# Substitutions in a minibinder against a YbhB/YbcL family protein

The target is a Raf kinase inhibitor-like protein of the YbhB/YbcL family.

Target sequence: MRLESKDFQDGSTIPSEFTCDGRDISPQLSWEDVPEGTKSFALSVTDPDAPGGEFIHWLVYDIPQDVRNIDRASVPEGAEQVENDFGKKEYGGPCPPSGTHRYIFTLFALDTEHLKDVNRNNFFDKVEKHSLAKAELKGLYQRKR

Starting minibinder, 63 residues: GFENIEEYLEFLREQGAEEEDVEEARREYYSIKKNRERPNAFYHLMYLKIVDQMEERRKARRR

The predicted pose of the binder on its target:
């Protein structure tokens, strides 16, 4: 399974449009090579370089099994969002206080159509339990100060 | 990460935060229950705020 974006290449800089220094909108995402038995997808965006530990920027689940693309600034019909570490059920863009941080976009192919009782504290546990495959796309960002 | 708030406050000092900023962080940590429930989010967001304040003070001194 492979996850990619039209807006940045793996390992390269995320354009400021998708960060707190711009429009703070989610970038375009698409994927391929989905394993047999996939019933839904989940998506996370995390910053492992935050000083207090991993900071959650976006959590999405119940993405329908026939979806292969997410447009900029959108969430697939039927999908659900979980509160991120900004306290909002939405995408929050890169906003590193200092230095260059990694922003890991992770797609999970799940063996179930729907997850139940999902919250920020159990999202990864529930997703990993049902995961058939995962794919990562890494962006970098540093604020100009 | 940090084991506790005091370790985080020392991190802020190491980054150049003034004692005024450190005391602000301590007050906010204890004044809002959600910050104590989700300390890692607080640590990141508070540091982001403090960096902005430090930058504004640096600019003001150049005027």
């Amino acid at each position: 399974m492979r996850l990619e974006s039209k807006d940045f290449q793996d390992g390269s800089t995320i354009p400021s449009e998708f960060t707190c220094d711009g429009r703070d909108i989610s970038p375009q995402l698409s994927w391929e090579d989905v394993p047999e038995g996939t019933k839904s997808f989940a998506l996370s965006v995390t910053d492992p370089d935050a000083p207090g530990g991993e900071f959650i920027h976006w959590l999405v689940y119940d993405i329908p099994q026939d979806v292969r693309n997410i447009d900029r600034a959108s969430v697939p019909e039927g999908a659900e969002q979980v509160e991120n570490d900004f306290g909002k059920k939405e995408y929050g863009g890169p906003c590193p206080p200092s230095g260059t941080h990694r922003y890991i976009f992770t797609l999970f192919a799940l063996d179930t159509e729907h997850l139940k009782d999902v919250n920020r504290n159990n999202f990864f546990d529930k997703v990993e339990k049902h995961s058939l495959a995962k794919a990562e796309l890494k962006g970098l960002y540093q604020r100009k100060r | 990460g940090f084991e506790n708030i005091e370790e985080y406050l020392e991190f802020l000092r190491e980054q150049g935060a003034e004692e005024e900023d450190v005391e602000e962080a301590r007050r906010e940590y204890y004044s809002i229950k959600k910050n104590r429930e989700r300390p890692n989010a607080f640590y990141h967001l508070m540091y982001l705020k403090i960096v902005d304040q430090m930058e504004e003070r640096r600019k003001a001194r150049r005027r």

The site on the target consists mostly of loops. The stretch from A50 to G53 offers small side chains and accessible backbone, while F55, F86, C95 and P97 supply nonpolar surface. Charged residues include D47, D85, R120, R143 and R145. The binder meets this site mainly through its fourth helix.

All structures and binding effects here are computed, and none has been checked by experiment. Each mutant is built on the working design, the best sequence so far, and compared with it.

Mutant 1. L45K/Y47I/L48V alters three residues of helix 4: L45 lies against target F55 and F86, Y47 against P97, and L48 against C95 and P97. Relative to the starting design, the mutant is predicted to be a much poorer binder. No reliable bound arrangement emerges. A charge beside two phenylalanines and smaller side chains over the proline could all weaken nonpolar packing, but their effects cannot be separated.

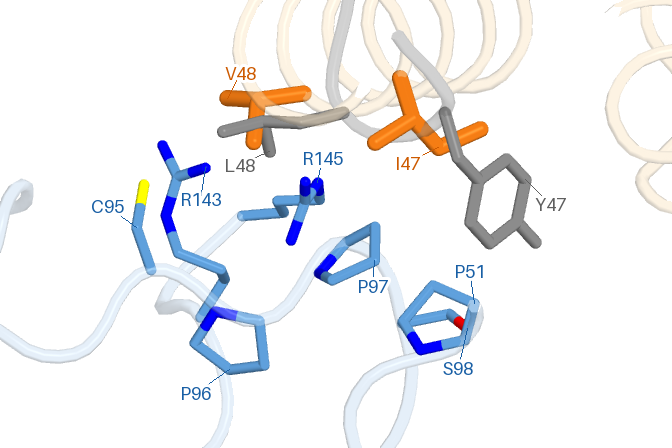
Binder L48V and Y47I near target C95, P97 and S98, with old side chains in gray, new ones in orange and target residues in blue. Only one of the repeated predictions is pictured each time, with dashes for its possible hydrogen bonds; the discussion ignores those that don't recur across predictions.

Mutant 2. Y43Q/Y47L replaces two helix 4 tyrosines, which touch target G52 and P97 respectively. The computed outcome is a large loss of binding, and the binder's placement becomes uncertain. Flat rings often sit well on glycine backbone and proline, so losing either ring may be responsible.

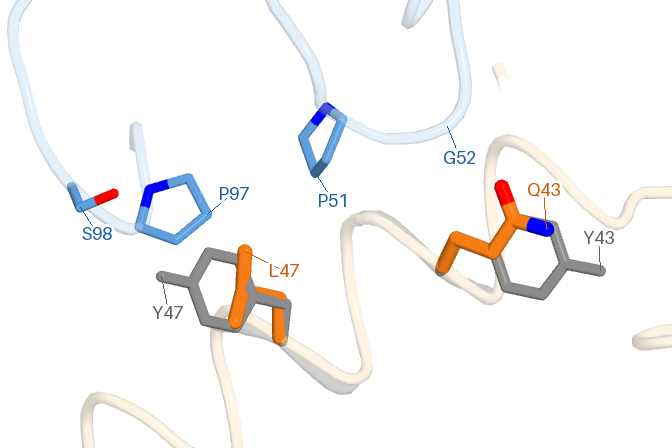
Binder Y47L and Y43Q with target P51, G52, P97 and S98.

Mutant 3. F2K/H44Q/L48H changes F2, a loop residue on target P51 and G52, and two helix 4 residues: H44, against target A50, F55 and P97, and L48, against C95 and P97. Adding these substitutions should, by prediction, make binding far weaker. The complex is too uncertain to interpret. Two hydrophobic side chains become polar, a plausible cost, though no single substitution can be blamed.

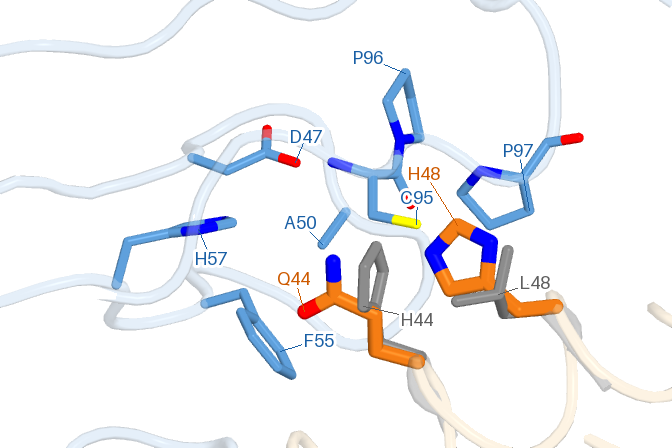
Binder H44Q and L48H, overlaid on the working design's pose, near target A50, F55, C95 and P97.

Mutant 4. R38G/L48M/V51I removes a loop arginine that pairs with target E83 and lies against the like-charged R120. It also changes L48, on target C95 and P97, and V51, on target R145. In the model, the binder appears to bind much less tightly and finds no dependable position. A lost salt bridge, a looser loop or altered helix packing could each contribute.

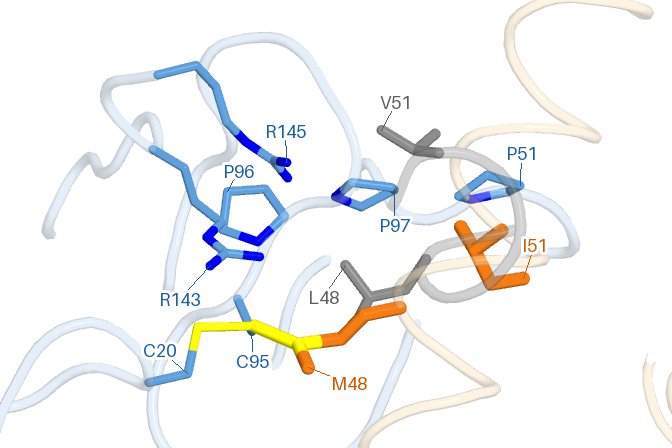
Binder L48M and V51I beside target C95, P97, R143 and R145.

Mutant 5. G1K adds a side chain at the binder's N-terminus, where glycine only grazes target P51, G52 and G53. The model returns essentially unaltered binding, so the substitution is not kept. K1 rests on target G52 and forms a backbone-to-backbone hydrogen bond with it. A contact at a potentially mobile chain end may be worth little.

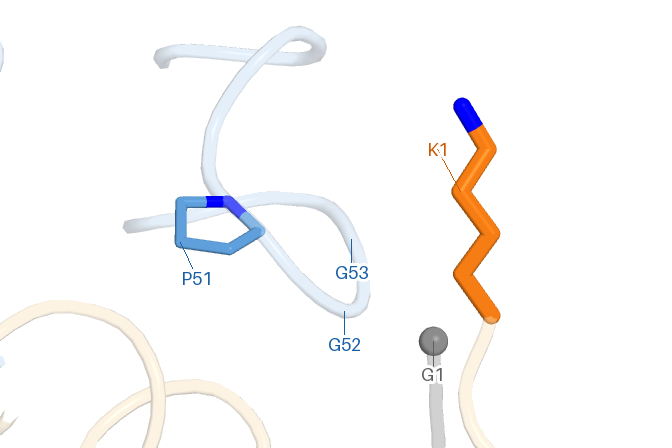
Binder G1K next to target P51, G52 and G53.

Mutant 6. F11V/R38S/L45F changes F11 of helix 1, which touches target P51, along with R38, the partner of target E83, and L45, on target F55 and F86. Under these substitutions, predicted binding is far worse. No trustworthy complex results. Valine may fall short of the proline, serine cannot keep the salt bridge, and phenylalanine may fit poorly in the leucine's place.

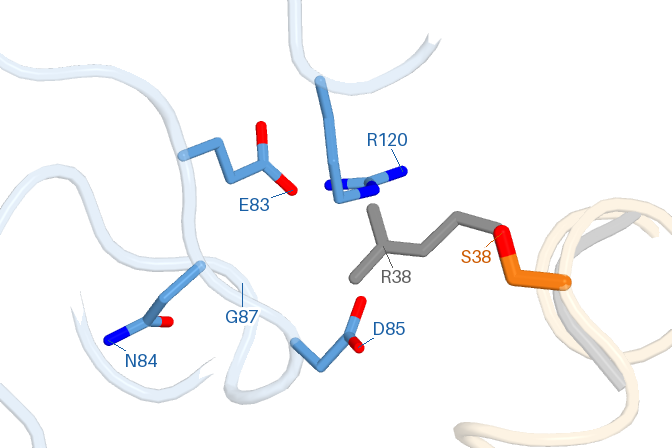
Binder R38S, overlaid on the working design's pose, near target E83, D85 and R120.

Mutant 7. F2N/F11M/Y47F alters three aromatic residues that meet prolines: F2 and F11 at target P51, and Y47 at target P97. The set is expected to make a much poorer binder than the working design. The binding geometry is unresolved. Removing both rings from around target P51 is one possible cause, and losing the tyrosine hydroxyl is another.

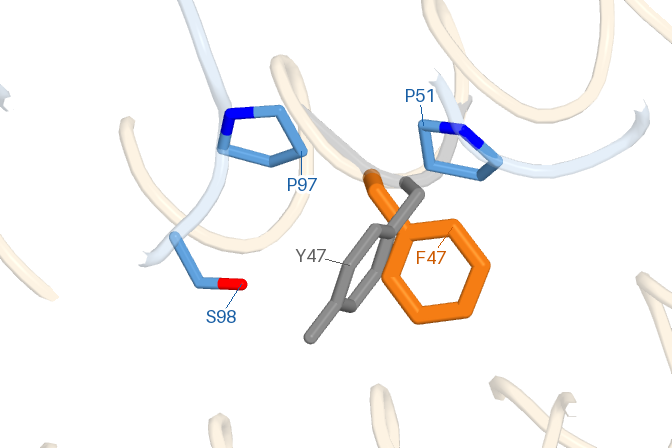
Binder Y47F with target P51, P97 and S98.

Mutant 8. F11M/L45M puts methionine in place of F11, on target P51, and L45, on target F55 and F86. Against the working design, the modelled result is a large loss, with no credible docking. Both positions remain nonpolar, which suggests that shape or rigidity matters for at least one of them.

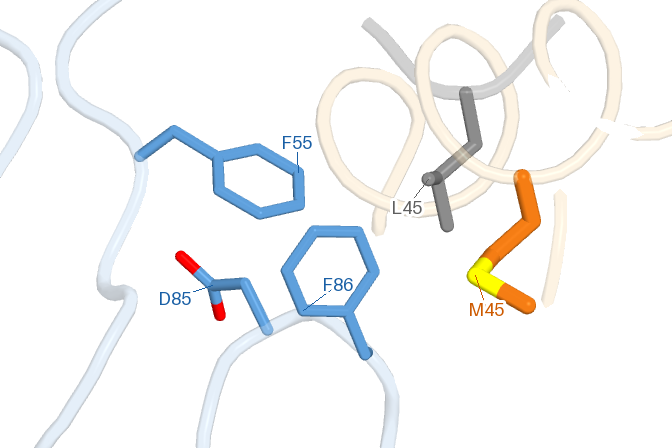
Binder L45M near target F55, D85 and F86.

Mutant 9. H44S/D52G shrinks H44, which contacts target A50, F55 and P97, and removes the helix 4 aspartate that pairs with target R145. Binding is predicted to be about the same, and the working design stands. S44 touches target P51 and F55 and hydrogen bonds to the backbone of target G52. The binder's new G52 has no steady contact and V51 leaves target R145, but binder E55 now pairs with that arginine and Y47 reaches target P51. These gains may offset the losses.

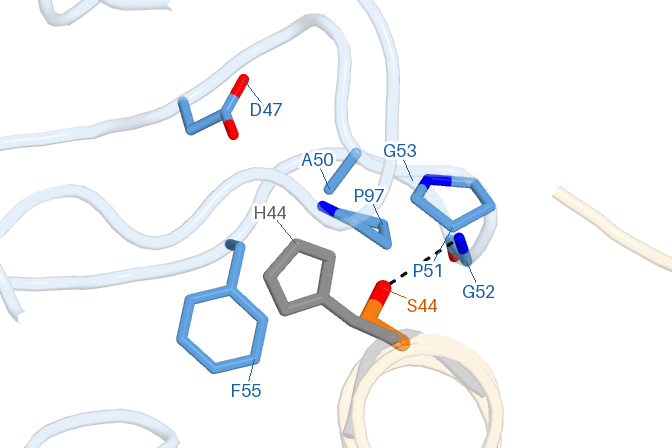
Binder H44S among target A50, P51, G52, F55 and P97.

Mutant 10. L48R alone replaces the leucine lying on target C95 and P97. With it, the modelled binder appears to hold the target less tightly. R48 keeps the contact with C95 but not P97, and binder V51 loses target R145. Arginine probably covers this nonpolar patch less well, and its charge may be unwelcome near the target's arginines.

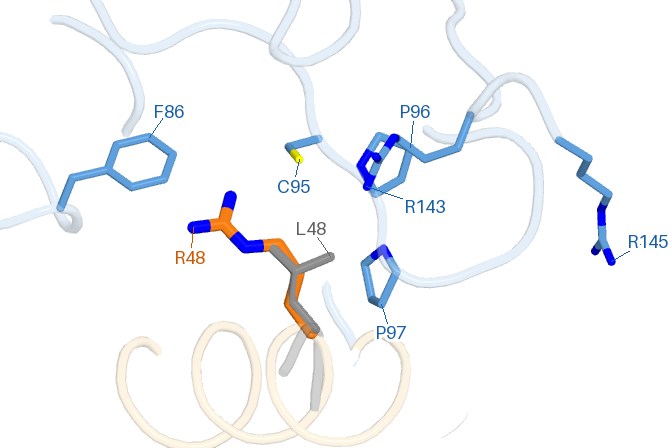
Binder L48R beside target C95, P97, R143 and R145.

Mutant 11. R38K/L45Y/E55D changes R38, which meets target E83 and R120, L45, on target F55 and F86, and E55, a helix 4 residue that only brushes target R145. The computation gives severely impaired binding and no well-defined complex. Since two substitutions preserve charge, the bulky tyrosine is a natural suspect, although it is not tested alone.

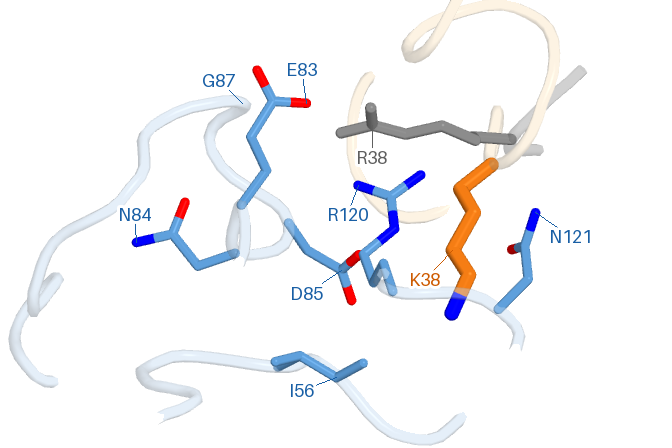
Binder R38K near target E83, D85 and R120.

Mutant 12. F2M/L45F/E55G replaces F2, on target P51 and G52, L45, on target F55 and F86, and E55, at the fringe of target R145. Predicted binding is much worse under this combination, and the binder cannot be placed reliably. Every mutant with a ring at position 45 has fared badly, consistent with limited room there, though each carries other changes.

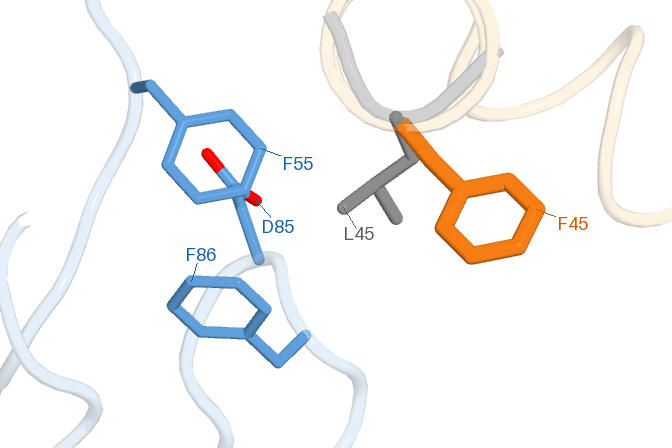
Binder L45F, overlaid on the working design's pose, with target F55, D85 and F86.

Mutant 13. H44Q alone exchanges the histidine that sits against target A50, F55 and P97. It is predicted to make a better binder, and this mutant becomes the working design. Q44 keeps all three contacts and adds a hydrogen bond to target D47, while binder Y47 now touches and hydrogen bonds to target S98. The flexible amide seems to add polar contact without sacrificing packing. The loss in mutant 3 therefore probably involves F2K, L48H or both.

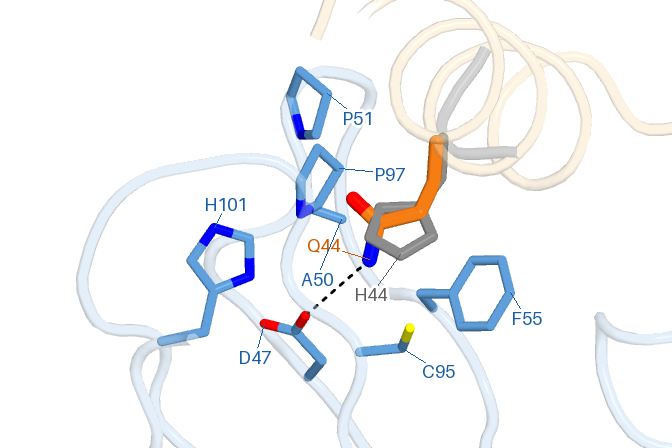
Binder H44Q among target D47, A50, F55 and P97.

Mutant 14. Y43W/Q44Y enlarges Y43, on target G52, and Q44, which bonds to target D47 and touches A50, F55 and P97. The predicted outcome is a heavy loss. W43 stays on target G52, while Y44 keeps the packing, adds target F86 and trades the D47 bond for one to the C95 backbone. Elsewhere, binder K34 loses its salt bridge to target E83, and binder N40 loses its hold on target G52. The extra bulk may shift the binder, costing more than the new contacts return.

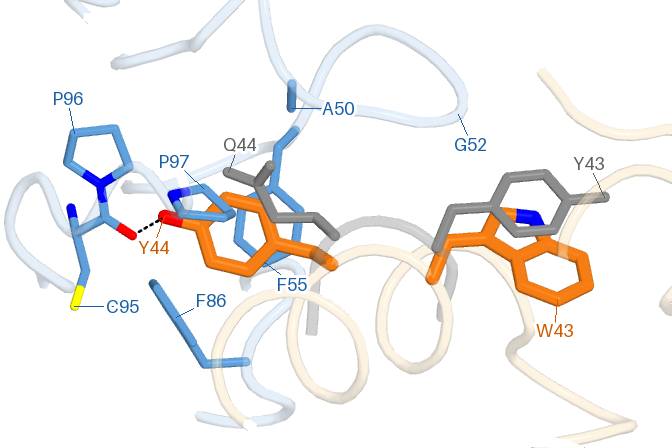
Binder Q44Y and Y43W with target G52, F55, F86, C95 and P97.

Mutant 15. Q44E/L48I/D52L changes Q44, bonded to target D47, L48, on target C95 and P97, and D52, which now pairs with both target R143 and R145. These substitutions are expected to make binding far weaker. No convincing bound structure is found. Glutamate may repel target D47, isoleucine may pack differently, and leucine cannot form the salt bridges.

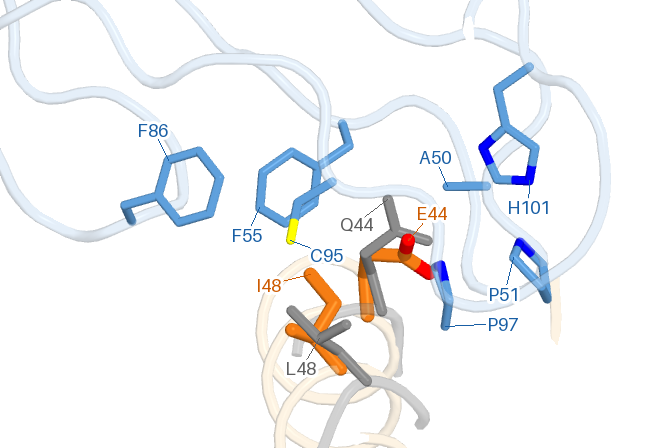
Binder Q44E and L48I near target A50, F55, C95 and P97.

Mutant 16. L45I/Y47F makes conservative changes to L45, on target F55 and F86, and Y47, which touches target P97 and S98 and hydrogen bonds to the latter. The binder appears to bind less tightly in the model. I45 retains only target F55, and F47 only P97. The lost F86 contact, the missing hydroxyl bond, or both probably account for the decline.

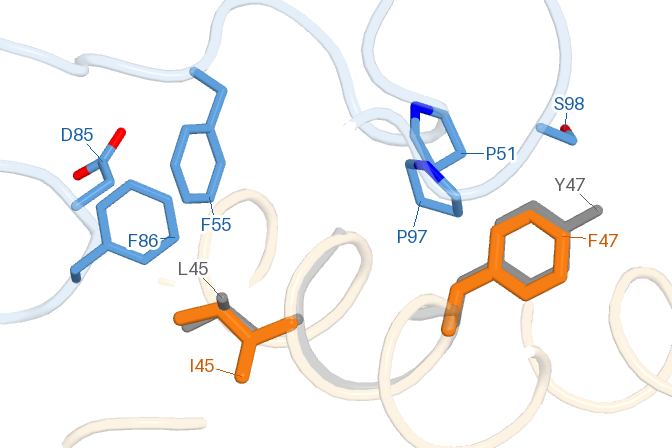
Binder Y47F and L45I with target F55, F86, P97 and S98.

Mutant 17. F11W/Q53R enlarges the ring on target P51 and changes a helix 4 residue with no steady target contact. The model reports improved binding, and both substitutions join H44Q in the working design. W11 still lies on P51, and R53 makes no lasting contact. The salt bridge from R38 to target E83 and the bond from Q44 to target D47 both disappear, so neither seems essential. A broader ring may cover the proline better, but the contacts do not establish the cause.

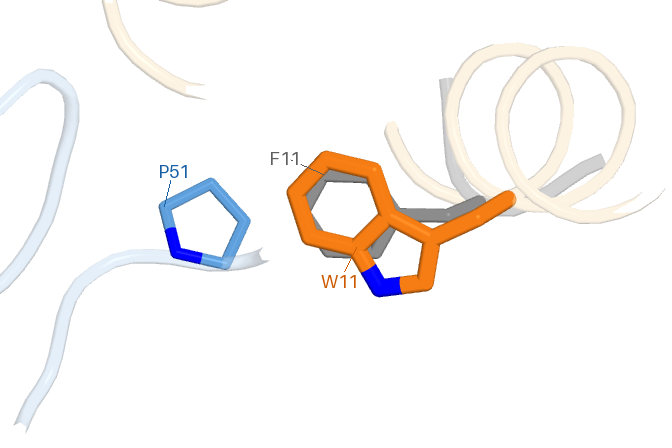
Binder F11W against target P51.

Mutant 18. G1K/N35H/R61K changes G1, which skims target G52, plus N35 in helix 3 and R61 in helix 4, neither in steady contact with the target. Computed binding is essentially unaffected, and the set is not carried forward. K1 only brushes target P51 and G52, and the other two stay uninvolved. As in mutant 5, a terminal lysine seems to offer little.

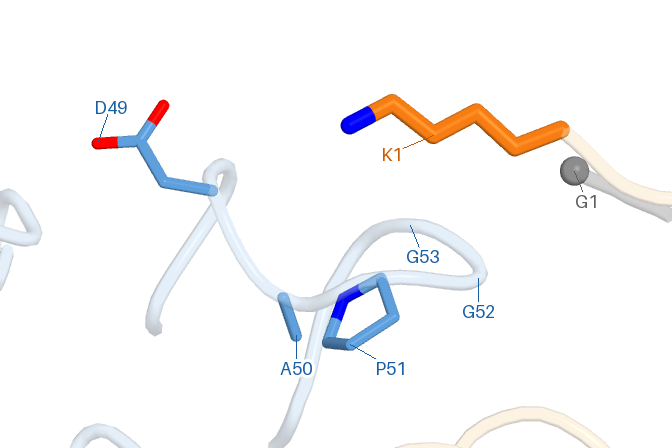
Binder G1K near target P51, G52 and G53.

Mutant 19. I32N/M54R/R58K changes loop residue I32 and helix 4 residues M54 and R58, none of which touches the target consistently. The result is predicted to be a better binder than the working design, and all three substitutions are kept. The new side chains also lack steady contacts. Binder Y43 gains target P51, while N40 loses its hydrogen bond to target G52 and V51 loses target R145. These shifts do not explain the gain, although making exposed hydrophobic residues polar might help indirectly.

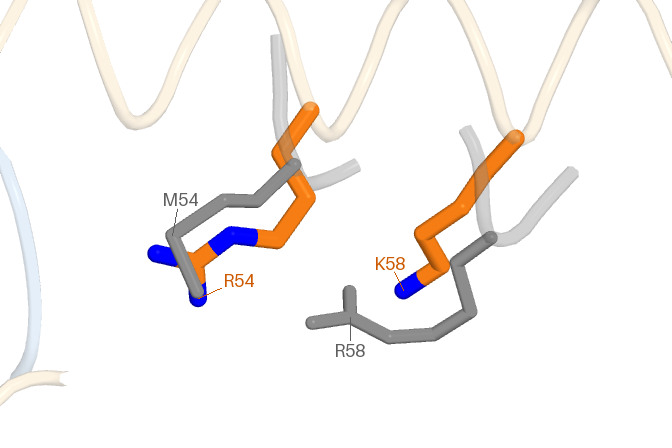
Binder R58K and M54R, with no target residue close enough to be drawn.

The best design overall is mutant 19, which carries F11W/I32N/H44Q/Q53R/M54R/R58K and is predicted to bind far better than the start, with a confidently modelled interface.

Final sequence: GFENIEEYLEWLREQGAEEEDVEEARREYYSNKKNRERPNAFYQLMYLKIVDRREERKKARRR

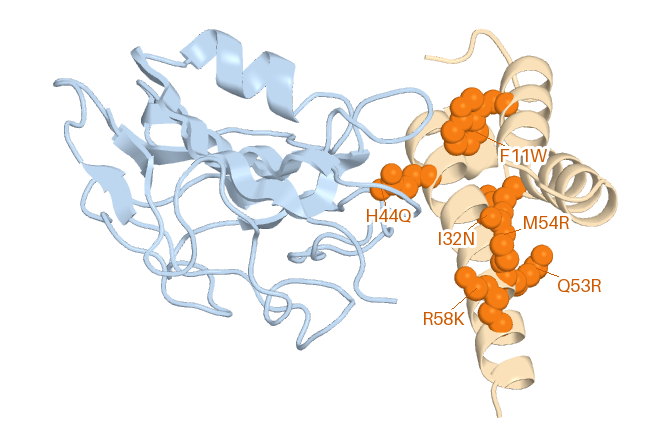
The whole final complex, with the target in pale blue, the binder in pale orange and side chains that differ from the start as orange spheres.

For this target, the predictions favor a closely fitted, largely nonpolar face on helix 4. Leucine is preferred at binder position 45, spanning target F55 and F86, and at 48, spanning target C95 and P97. Tyrosine at 47 offers a ring to target P97 and a hydroxyl to S98. Every mutant altering these three positions fares worse, although only L48R is tested alone. At 44, the favored residue is neutral, polar glutamine, the only substitution to give a predicted gain by itself.

Around this core, the predictions favor aromatic residues at binder positions 2, 11 and 43 against target P51, and an acidic side chain near target R143 and R145. Binder D52 supplies that charge, though E55 may partly stand in. Polar residues away from the interface accompany further gains for unclear reasons. The models argue against positive charge at 48 and, less certainly because the substitutions come in groups, against charge or rings at 45, a large ring or an acid at 44, and removal of the aromatic side chains that meet the target's prolines.